# Minibinder variants against a death-on-curing family toxin

The target is a death-on-curing family toxin from a type II toxin-antitoxin system of Actinomycetes.

Target sequence: MTPNVLIMINSVVLGGSAEIRDAGLLAAAATRPDAVLAGQDAYPTIEQKAAAVLHSVVRTRPFVRGNKATGWIACRMMLRCHRKRPSLSTAEAYDLIDELVTVDMSVAELVAAMKITDR

Starting binder sequence: SFWRKFYNTLRGSEEDALKLLIQFVKDNRLKFTDGNARQMVKLFAHLVRQNAGKPAADLIEIVRDNFYEMVEDLPLQ

Here is the predicted structure of the unmutated complex.
Amino acid sequence: MTPNVLIMINSVVLGGSAEIRDAGLLAAAATRPDAVLAGQDAYPTIEQKAAAVLHSVVRTRPFVRGNKATGWIACRMMLRCHRKRPSLSTAEAYDLIDELVTVDMSVAELVAAMKITDR
Amino acid sequence: SFWRKFYNTLRGSEEDALKLLIQFVKDNRLKFTDGNARQMVKLFAHLVRQNAGKPAADLIEIVRDNFYEMVEDLPLQ
């Protein structure tokens, strides 16, 4: 995931120019999937990488608005590139994202809640 | 199919691809504004250029599926 792709997704969500609140938080969210800790990938699977982007965008809010939709779309786009998808209805996805905002949820817990399947 | 036509048009002209997409949205009564469509065409043009080495059939599928998922996901607030 790159900062430019997140910016372009936010532009789609807003139907106009992207609204960046914090460029540092944006760069951090985009690069989180590639994090290495003690010589090992912190997020070794595509499920964890996609969830890490979603988690960062929703919780750190790099955009002025549209963080929920931007984060979710970015996550689904990353999963689609590997022929995977969350097995959630639109209503279930909304509830999960709202829970992510309000409850201390780890990336691992977020992955489990998305019920990711092969396409 | 529409999505093959859209993809082939996108490679030649983003503005023509936008016209196709706006008409498709209207014809199918989808909840997707002209502004959303314009920005999505820019995003898809970027993704196609970044993935120029992939088979056209794969890119057509990616564009189609991302479009429908974004239409579904945009109402998230």

All structures and outcomes here are computed predictions, not experimental measurements.

## Step 1: M70R

M70R, in binder helix 4, scores far below the starting design, which serves as the first reference. The original methionine rests against target I73, whereas the arginine variant cannot be placed on the target with confidence. A likely reason is that a charged group is costly to bury against a hydrophobic side chain. The binder keeps M70.

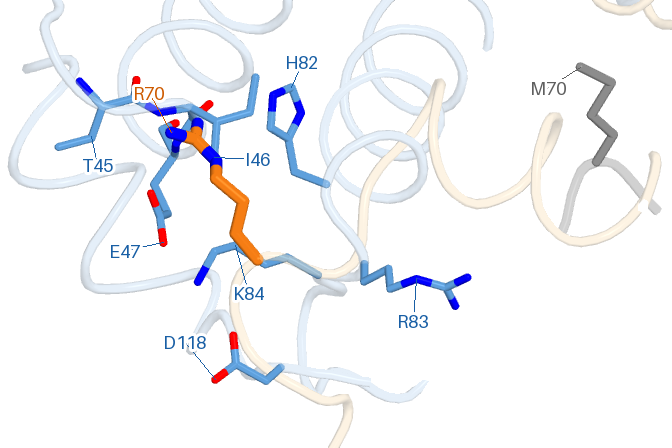
M70R overlaid on the reference pose, with the old side chain in gray, the new one in orange, and target residues including E47, H82 and R83 in blue. Throughout, dashed lines are the polar contacts of just the one model drawn; a bond that most other predictions lack is treated as absent in the text.

## Step 2: Q77Y

With Q77Y at the binder's C-terminus, the design scores below the reference. The backbone of binder Q77 forms a hydrogen bond with target K68, while the tyrosine loses that bond and only grazes target A69. Since the bond comes from the backbone, the ring may act indirectly, by shifting the end of the chain. The edit is dropped.

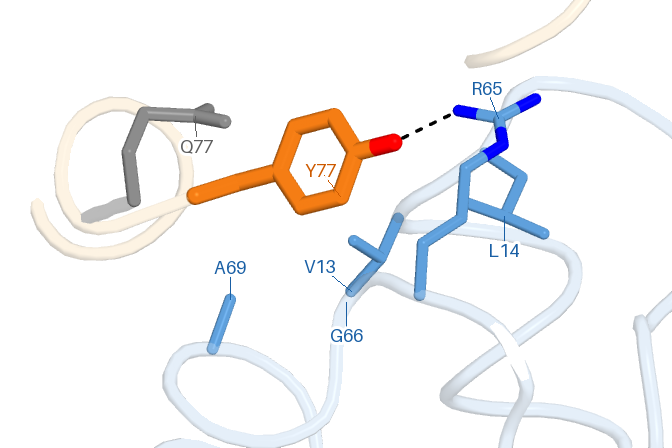
Q77Y with target V13, L14, R65, G66 and A69.

## Step 3: L43V/D65K/D73V

The combination L43V/D65K/D73V scores far below the reference and is not kept. Before the change, binder L43 in helix 3 lies against target M8 and V12. In helix 4, binder D65 forms salt bridges with target R80 and R119, and binder D73 hydrogen-bonds to target W72 and pairs with target R76.

The variant has no reliable modelled placement. Putting lysine next to arginines could cause repulsion, and shortening the leucine could loosen hydrophobic packing, but this step cannot assign the loss to any single edit.

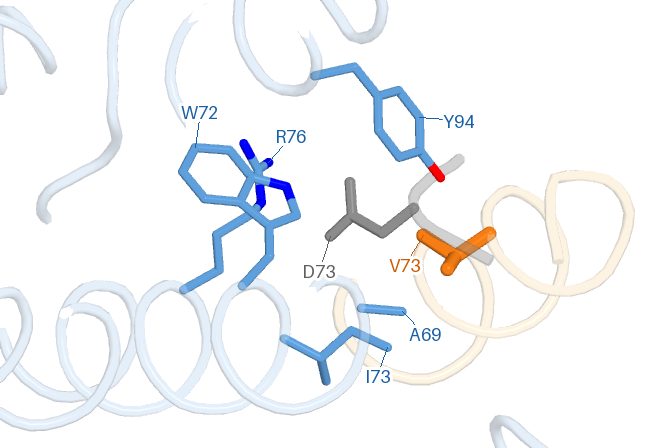
D73V with target A69, W72, I73, R76 and Y94.

## Step 4: L74F

L74F, late in helix 4, scores about level with the reference. The leucine contacts target V13, and the larger phenylalanine reaches target V12 as well. Binder L43 gains contact with target M77, but binder E72 loses its hydrogen bond to target T90 and binder D73 sits less closely against target R76. There seems to be room for a ring here, with no net benefit, so L74 stays.

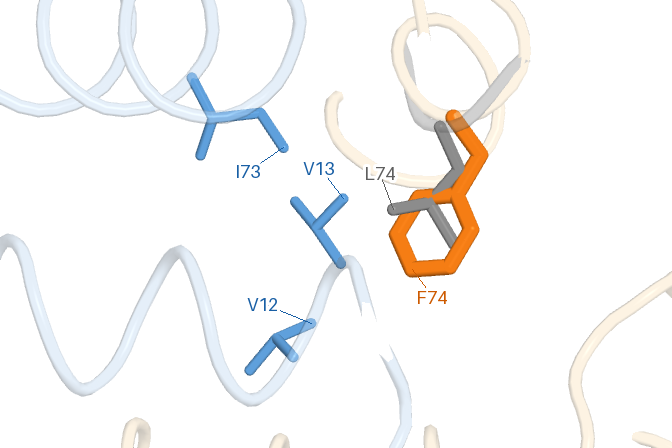
L74F beside target V12, V13 and I73.

## Step 5: Q39I

The helix 3 edit Q39I scores below the reference. Glutamine lies across target S11, V12, G15 and G16, where a target helix runs into a loop. Isoleucine keeps target V12 and picks up M8 but leaves the serine and glycines. Binder L43 also loses target V12, and gains elsewhere, including a hydrogen bond from binder K54 to the backbone of target C81, do not compensate.

A long side chain with a polar tip plausibly suits the exposed backbone of this loop better than a branched hydrocarbon does. Q39 is retained.

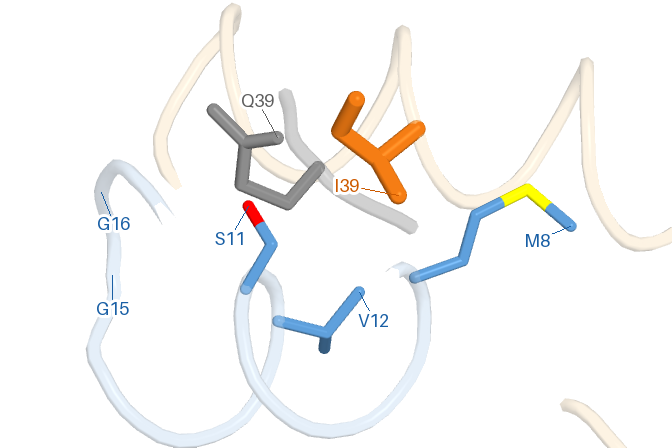
Q39I with target M8, S11, V12, G15 and G16.

## Step 6: Q39M/M40I/D65E

Together, Q39M/M40I/D65E score far below the reference. In helix 3, binder M39 still meets target S11 and V12 but no longer G15 or G16, and binder I40 contacts target V12 as the methionine did. In helix 4, binder E65 keeps the salt bridge to target R80 and loses the one to R119. The hydrogen bond from binder E72 to target T90 also goes, although binder L43 gains target I9 and M77.

Loss of the glycine loop echoes Q39I and may contribute, but the edits are not separated here. None is carried forward.

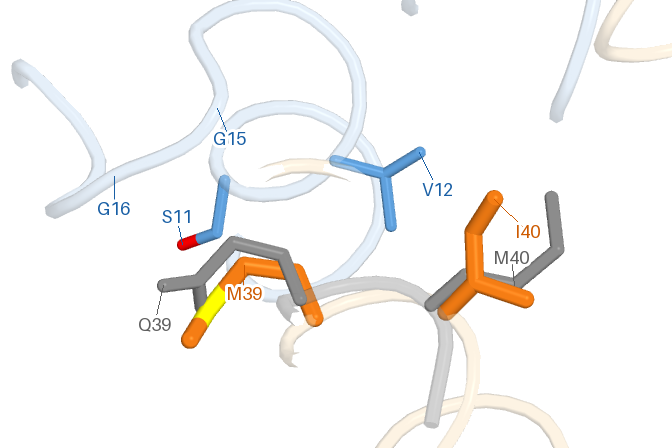
Q39M and M40I with target S11, V12, G15 and G16.

## Step 7: L43P

L43P scores far below the reference. Where the leucine sat against target M8 and V12, the prediction now gives no dependable arrangement of the two proteins. Proline lacks the backbone NH needed for helical hydrogen bonding, so it probably distorts helix 3 as well as removing the leucine's hydrophobic surface. The reference is unchanged.

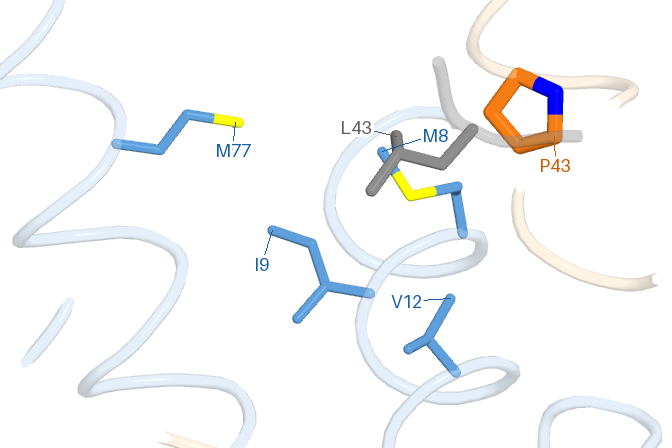
L43P with target M8, I9, V12 and M77.

## Step 8: L43F

A larger residue at the same position, L43F, scores below the reference. The ring keeps target M8 and reaches I9 and M77, but it gives up target V12, and binder L47 loses its own contact with target M77. The phenylalanine may be displacing a neighbour more than filling empty space, which suggests that shape matters here along with hydrophobicity. Leucine stays.

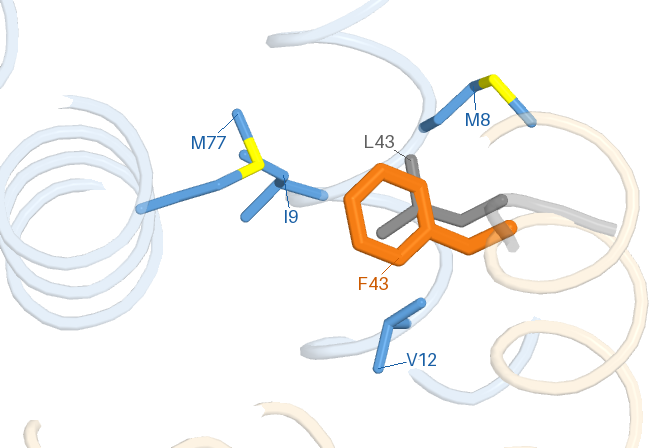
L43F among target M8, I9, V12 and M77.

## Step 9: D58R

The charge reversal D58R, early in helix 4, scores far below the reference and is discarded. The aspartate makes only marginal contact with target R83, yet the arginine variant has no confidently predicted binding mode. So light a contact does not explain the size of the drop, though repulsion from the target's nearby arginines is one possibility.

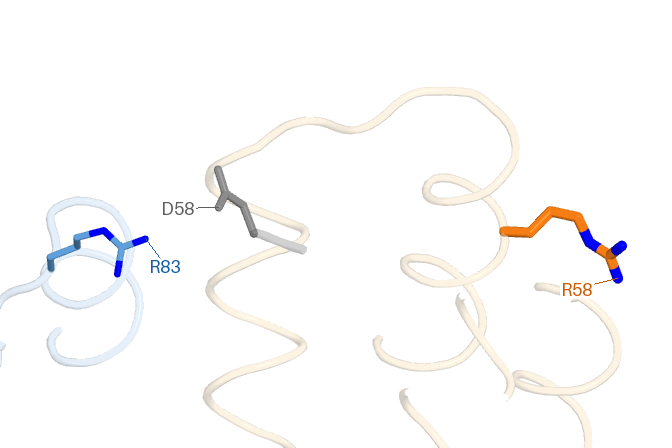
D58R overlaid on the reference pose, with target R83.

## Step 10: L74V

L74V leaves the design scoring about the same as the reference. Valine maintains the leucine's contact with target V13, while binder E72 loses its salt bridge to target R76. Taken with L74F, this suggests that the position accepts hydrophobic side chains of quite different sizes. The reference keeps its leucine.

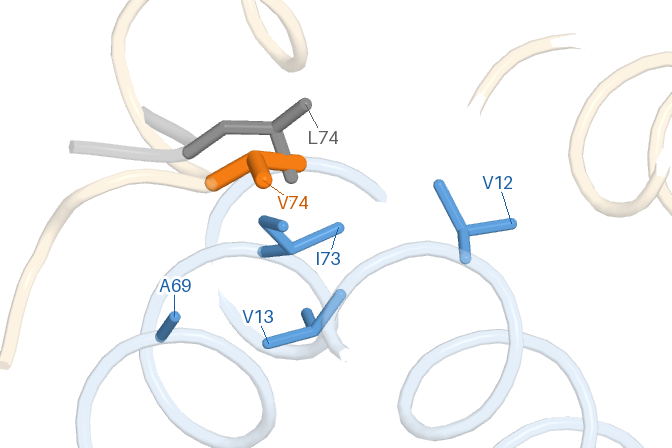
L74V with target V12, V13, A69 and I73.

## Step 11: P75K

P75K, near the end of helix 4, scores above the reference. The proline has no consistent contact with the target, and the lysine only brushes target Y94. Elsewhere, binder L43 gains target M77 and binder Q77 gains target V13, while binder L47 leaves target M77 and binder E72 loses its salt bridge to target R76.

Because the lysine touches so little, the benefit may come from removing proline and letting the last helical turn settle differently. This variant becomes the reference.

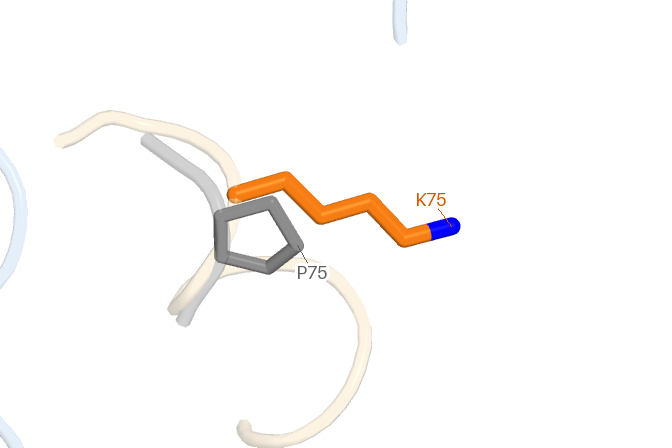
P75K, with no target residue near enough to be drawn.

## Step 12: E72G

Against the updated reference, E72G in helix 4 scores below. The glutamate is only in faint contact with target T90, and the glycine is in equally faint contact with target Y94. Binder Q77, however, loses target V13. The direct contacts explain little; added flexibility or the loss of negative charge near target R76 could be responsible. E72 stays.

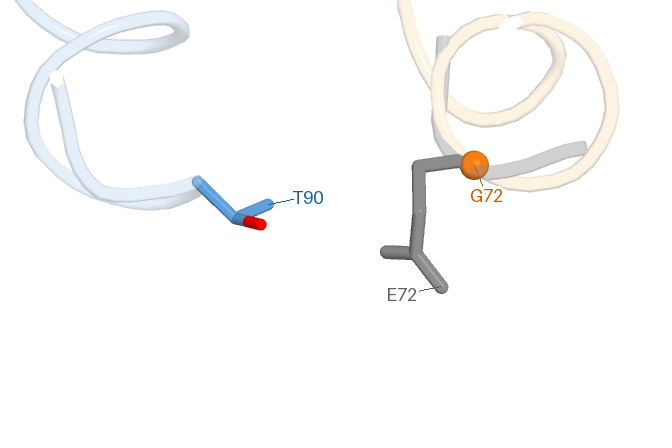
E72G near target T90.

## Step 13: G35H/Q39S/H46Q

G35H/Q39S/H46Q, all in helix 3, scores far below the reference. Binder G35 hardly reaches target G15, whereas histidine lies against G15 and G16 and hydrogen-bonds to target S11 and the G16 backbone. Binder S39 also bonds to target S11 but lacks the glutamine's contact with G16. Binder Q46 meets target M8 as the histidine did.

Hydrophobic contacts shift too: binder L43 trades target V12 for I9, and binder M70 loses target M77 while binder L47 gains it. These changes do not single out a cause, but they show that extra hydrogen bonds need not improve a design. The edits are dropped.

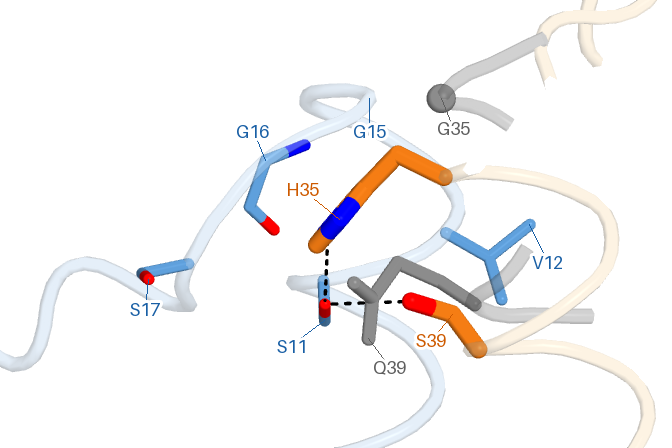
Q39S and G35H with target S11, V12, G15, G16 and S17.

## Step 14: I62M

With I62M in helix 4, the design scores above the reference and replaces it. Isoleucine and methionine each just skim target R80, so the visible differences lie in the surrounding salt bridges. Binder E61 gains one with target R80, binder E69 loses its own with that arginine, and binder D58 loses one with target R83.

That exchange does not clearly explain the gain. Methionine favors a helix more than the β-branched isoleucine does, which may help.

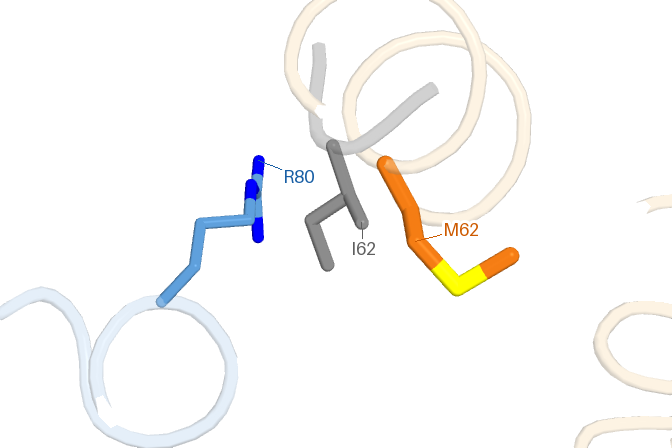
I62M beside target R80.

## Step 15: D73G

D73G, in helix 4, scores on a par with the reference. The aspartate hydrogen-bonds to target W72, forms a salt bridge with target R76 and lies against target I73, while glycine makes only glancing contact with target A69, W72 and I73. Among other shifts, binder E69 now pairs with target R76 and binder N66 meets target M77.

Neighbours may be compensating, or the aspartate's bonds may only just repay the cost of partly burying its charge. The edit is not adopted at this step.

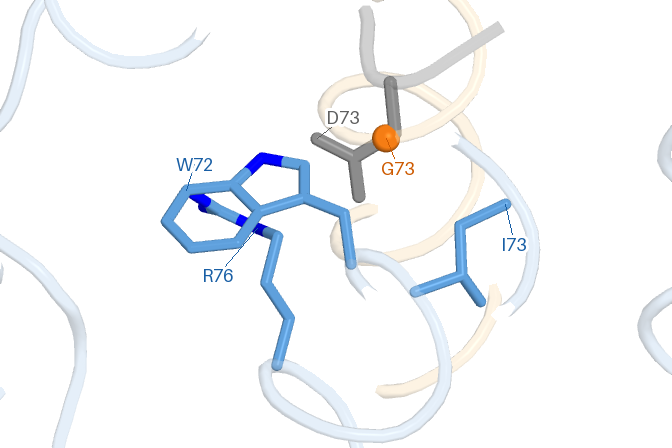
D73G with target W72, I73 and R76.

## Step 16: N36Q

Lengthening an amide in helix 3 with N36Q gives a design that scores about even with the reference. Asparagine hydrogen-bonds to the backbone of target V12, whereas glutamine bonds to the backbone of target V13 and touches G15. Binder L74 also gains target V12. Either amide seems able to engage the end of this target helix, and N36 remains.

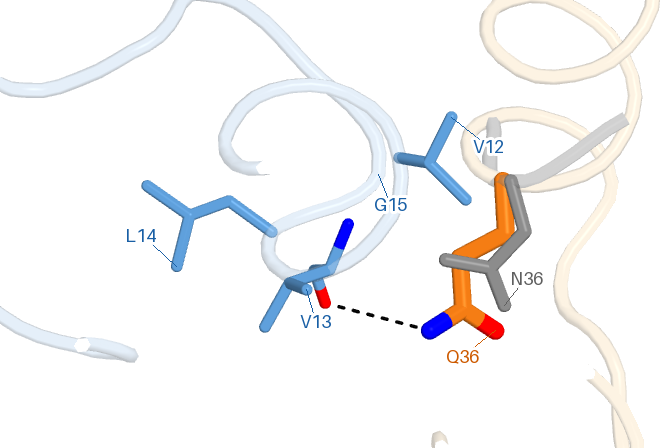
N36Q with target V12, V13, L14 and G15.

## Step 17: M40S/E69I/D73G

M40S/E69I/D73G scores above the reference, and all three edits are carried forward. In helix 3, binder S40 keeps the methionine's contact with target V12. In helix 4, binder E69 leans on target R76, while isoleucine spreads across target I73, R76, M77 and R80. Binder G73 again gives up the aspartate's bonds to target W72 and R76. Binder N66 gains target M77, and binder M70 moves from target I73 to V12, which binder L43 leaves.

Isoleucine plausibly suits a patch made of hydrophobic residues and the aliphatic stems of arginines. Still, only D73G has been tested alone, with little effect, so the gain belongs to the combination.

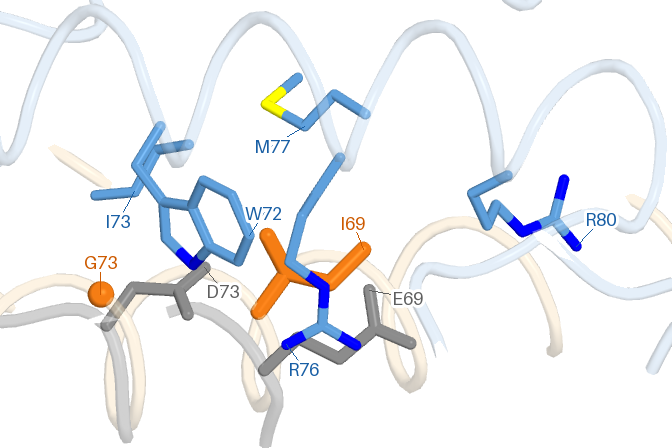
D73G and E69I with target W72, I73, R76, M77 and R80.

## Step 18: M62A

M62A scores roughly level with the new reference. The methionine now rests against target R80, which alanine scarcely reaches. Binder L43 regains target V12, and binder E61 adds a salt bridge to target R119. A long side chain therefore seems unnecessary here, consistent with the idea that I62M helps through helix preference, which alanine shares. M62 is kept.

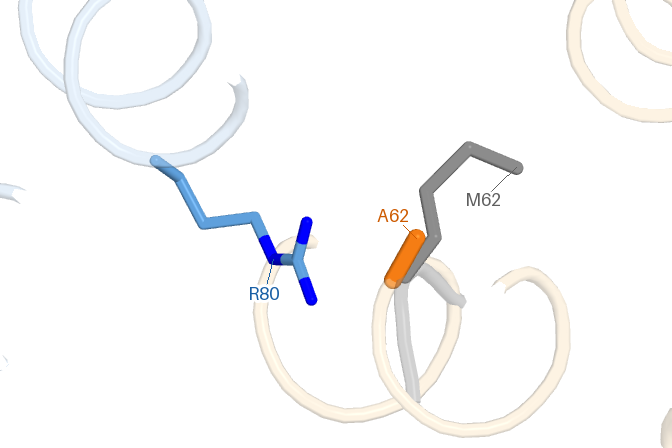
M62A beside target R80.

## Final design: M40S/I62M/E69I/D73G/P75K

The best design is the reference set in step 17. It scores far above the starting design, and its interface is predicted with confidence.

Final binder sequence: SFWRKFYNTLRGSEEDALKLLIQFVKDNRLKFTDGNARQSVKLFAHLVRQNAGKPAADLIEMVRDNFYIMVEGLKLQ

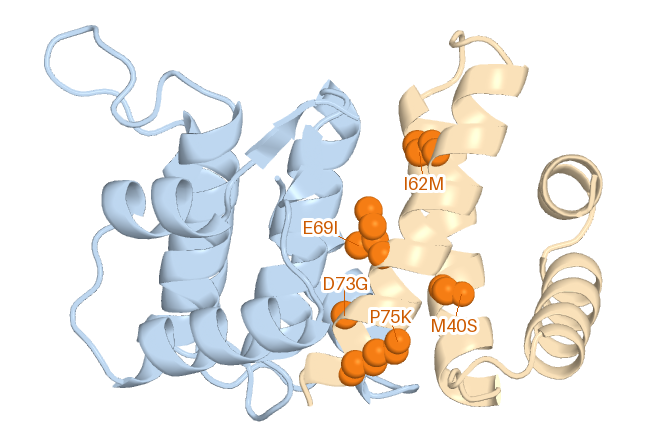
The whole final complex, with the target in pale blue, the binder in pale orange and the side chains that differ from the start as orange spheres.

## What the predictions favor

On binder helix 3, the predictions favor polar residues facing the end of the target helix that carries M8 and V12. Either amide serves at binder position 36, and glutamine at 39, reaching target G15 and G16, scores above every alternative tried, though only isoleucine was tested alone. Further along, leucine is preferred at binder position 43, where it joins H46 against target M8.

On helix 4, they favor hydrophobic residues bordered by acidic ones. Binder I69 covers target I73, M77 and the neighbouring arginines, binder M70 and L74 meet target V12 and V13, and binder L76, never varied, lies against target W72 and Y94. Binder E61, D65 and E72 supply negative charge for the target's R76, R80 and R83. There is some latitude: binder position 74 accepts valine or phenylalanine, 62 does about as well with alanine as with methionine, and 73 tolerates glycine.

The predictions argue against arginine at binder positions 58 and 70, proline at 43 and 75, phenylalanine at 43 and glycine at 72. Replacing binder D65 also calls for caution, although that evidence comes only from combined edits.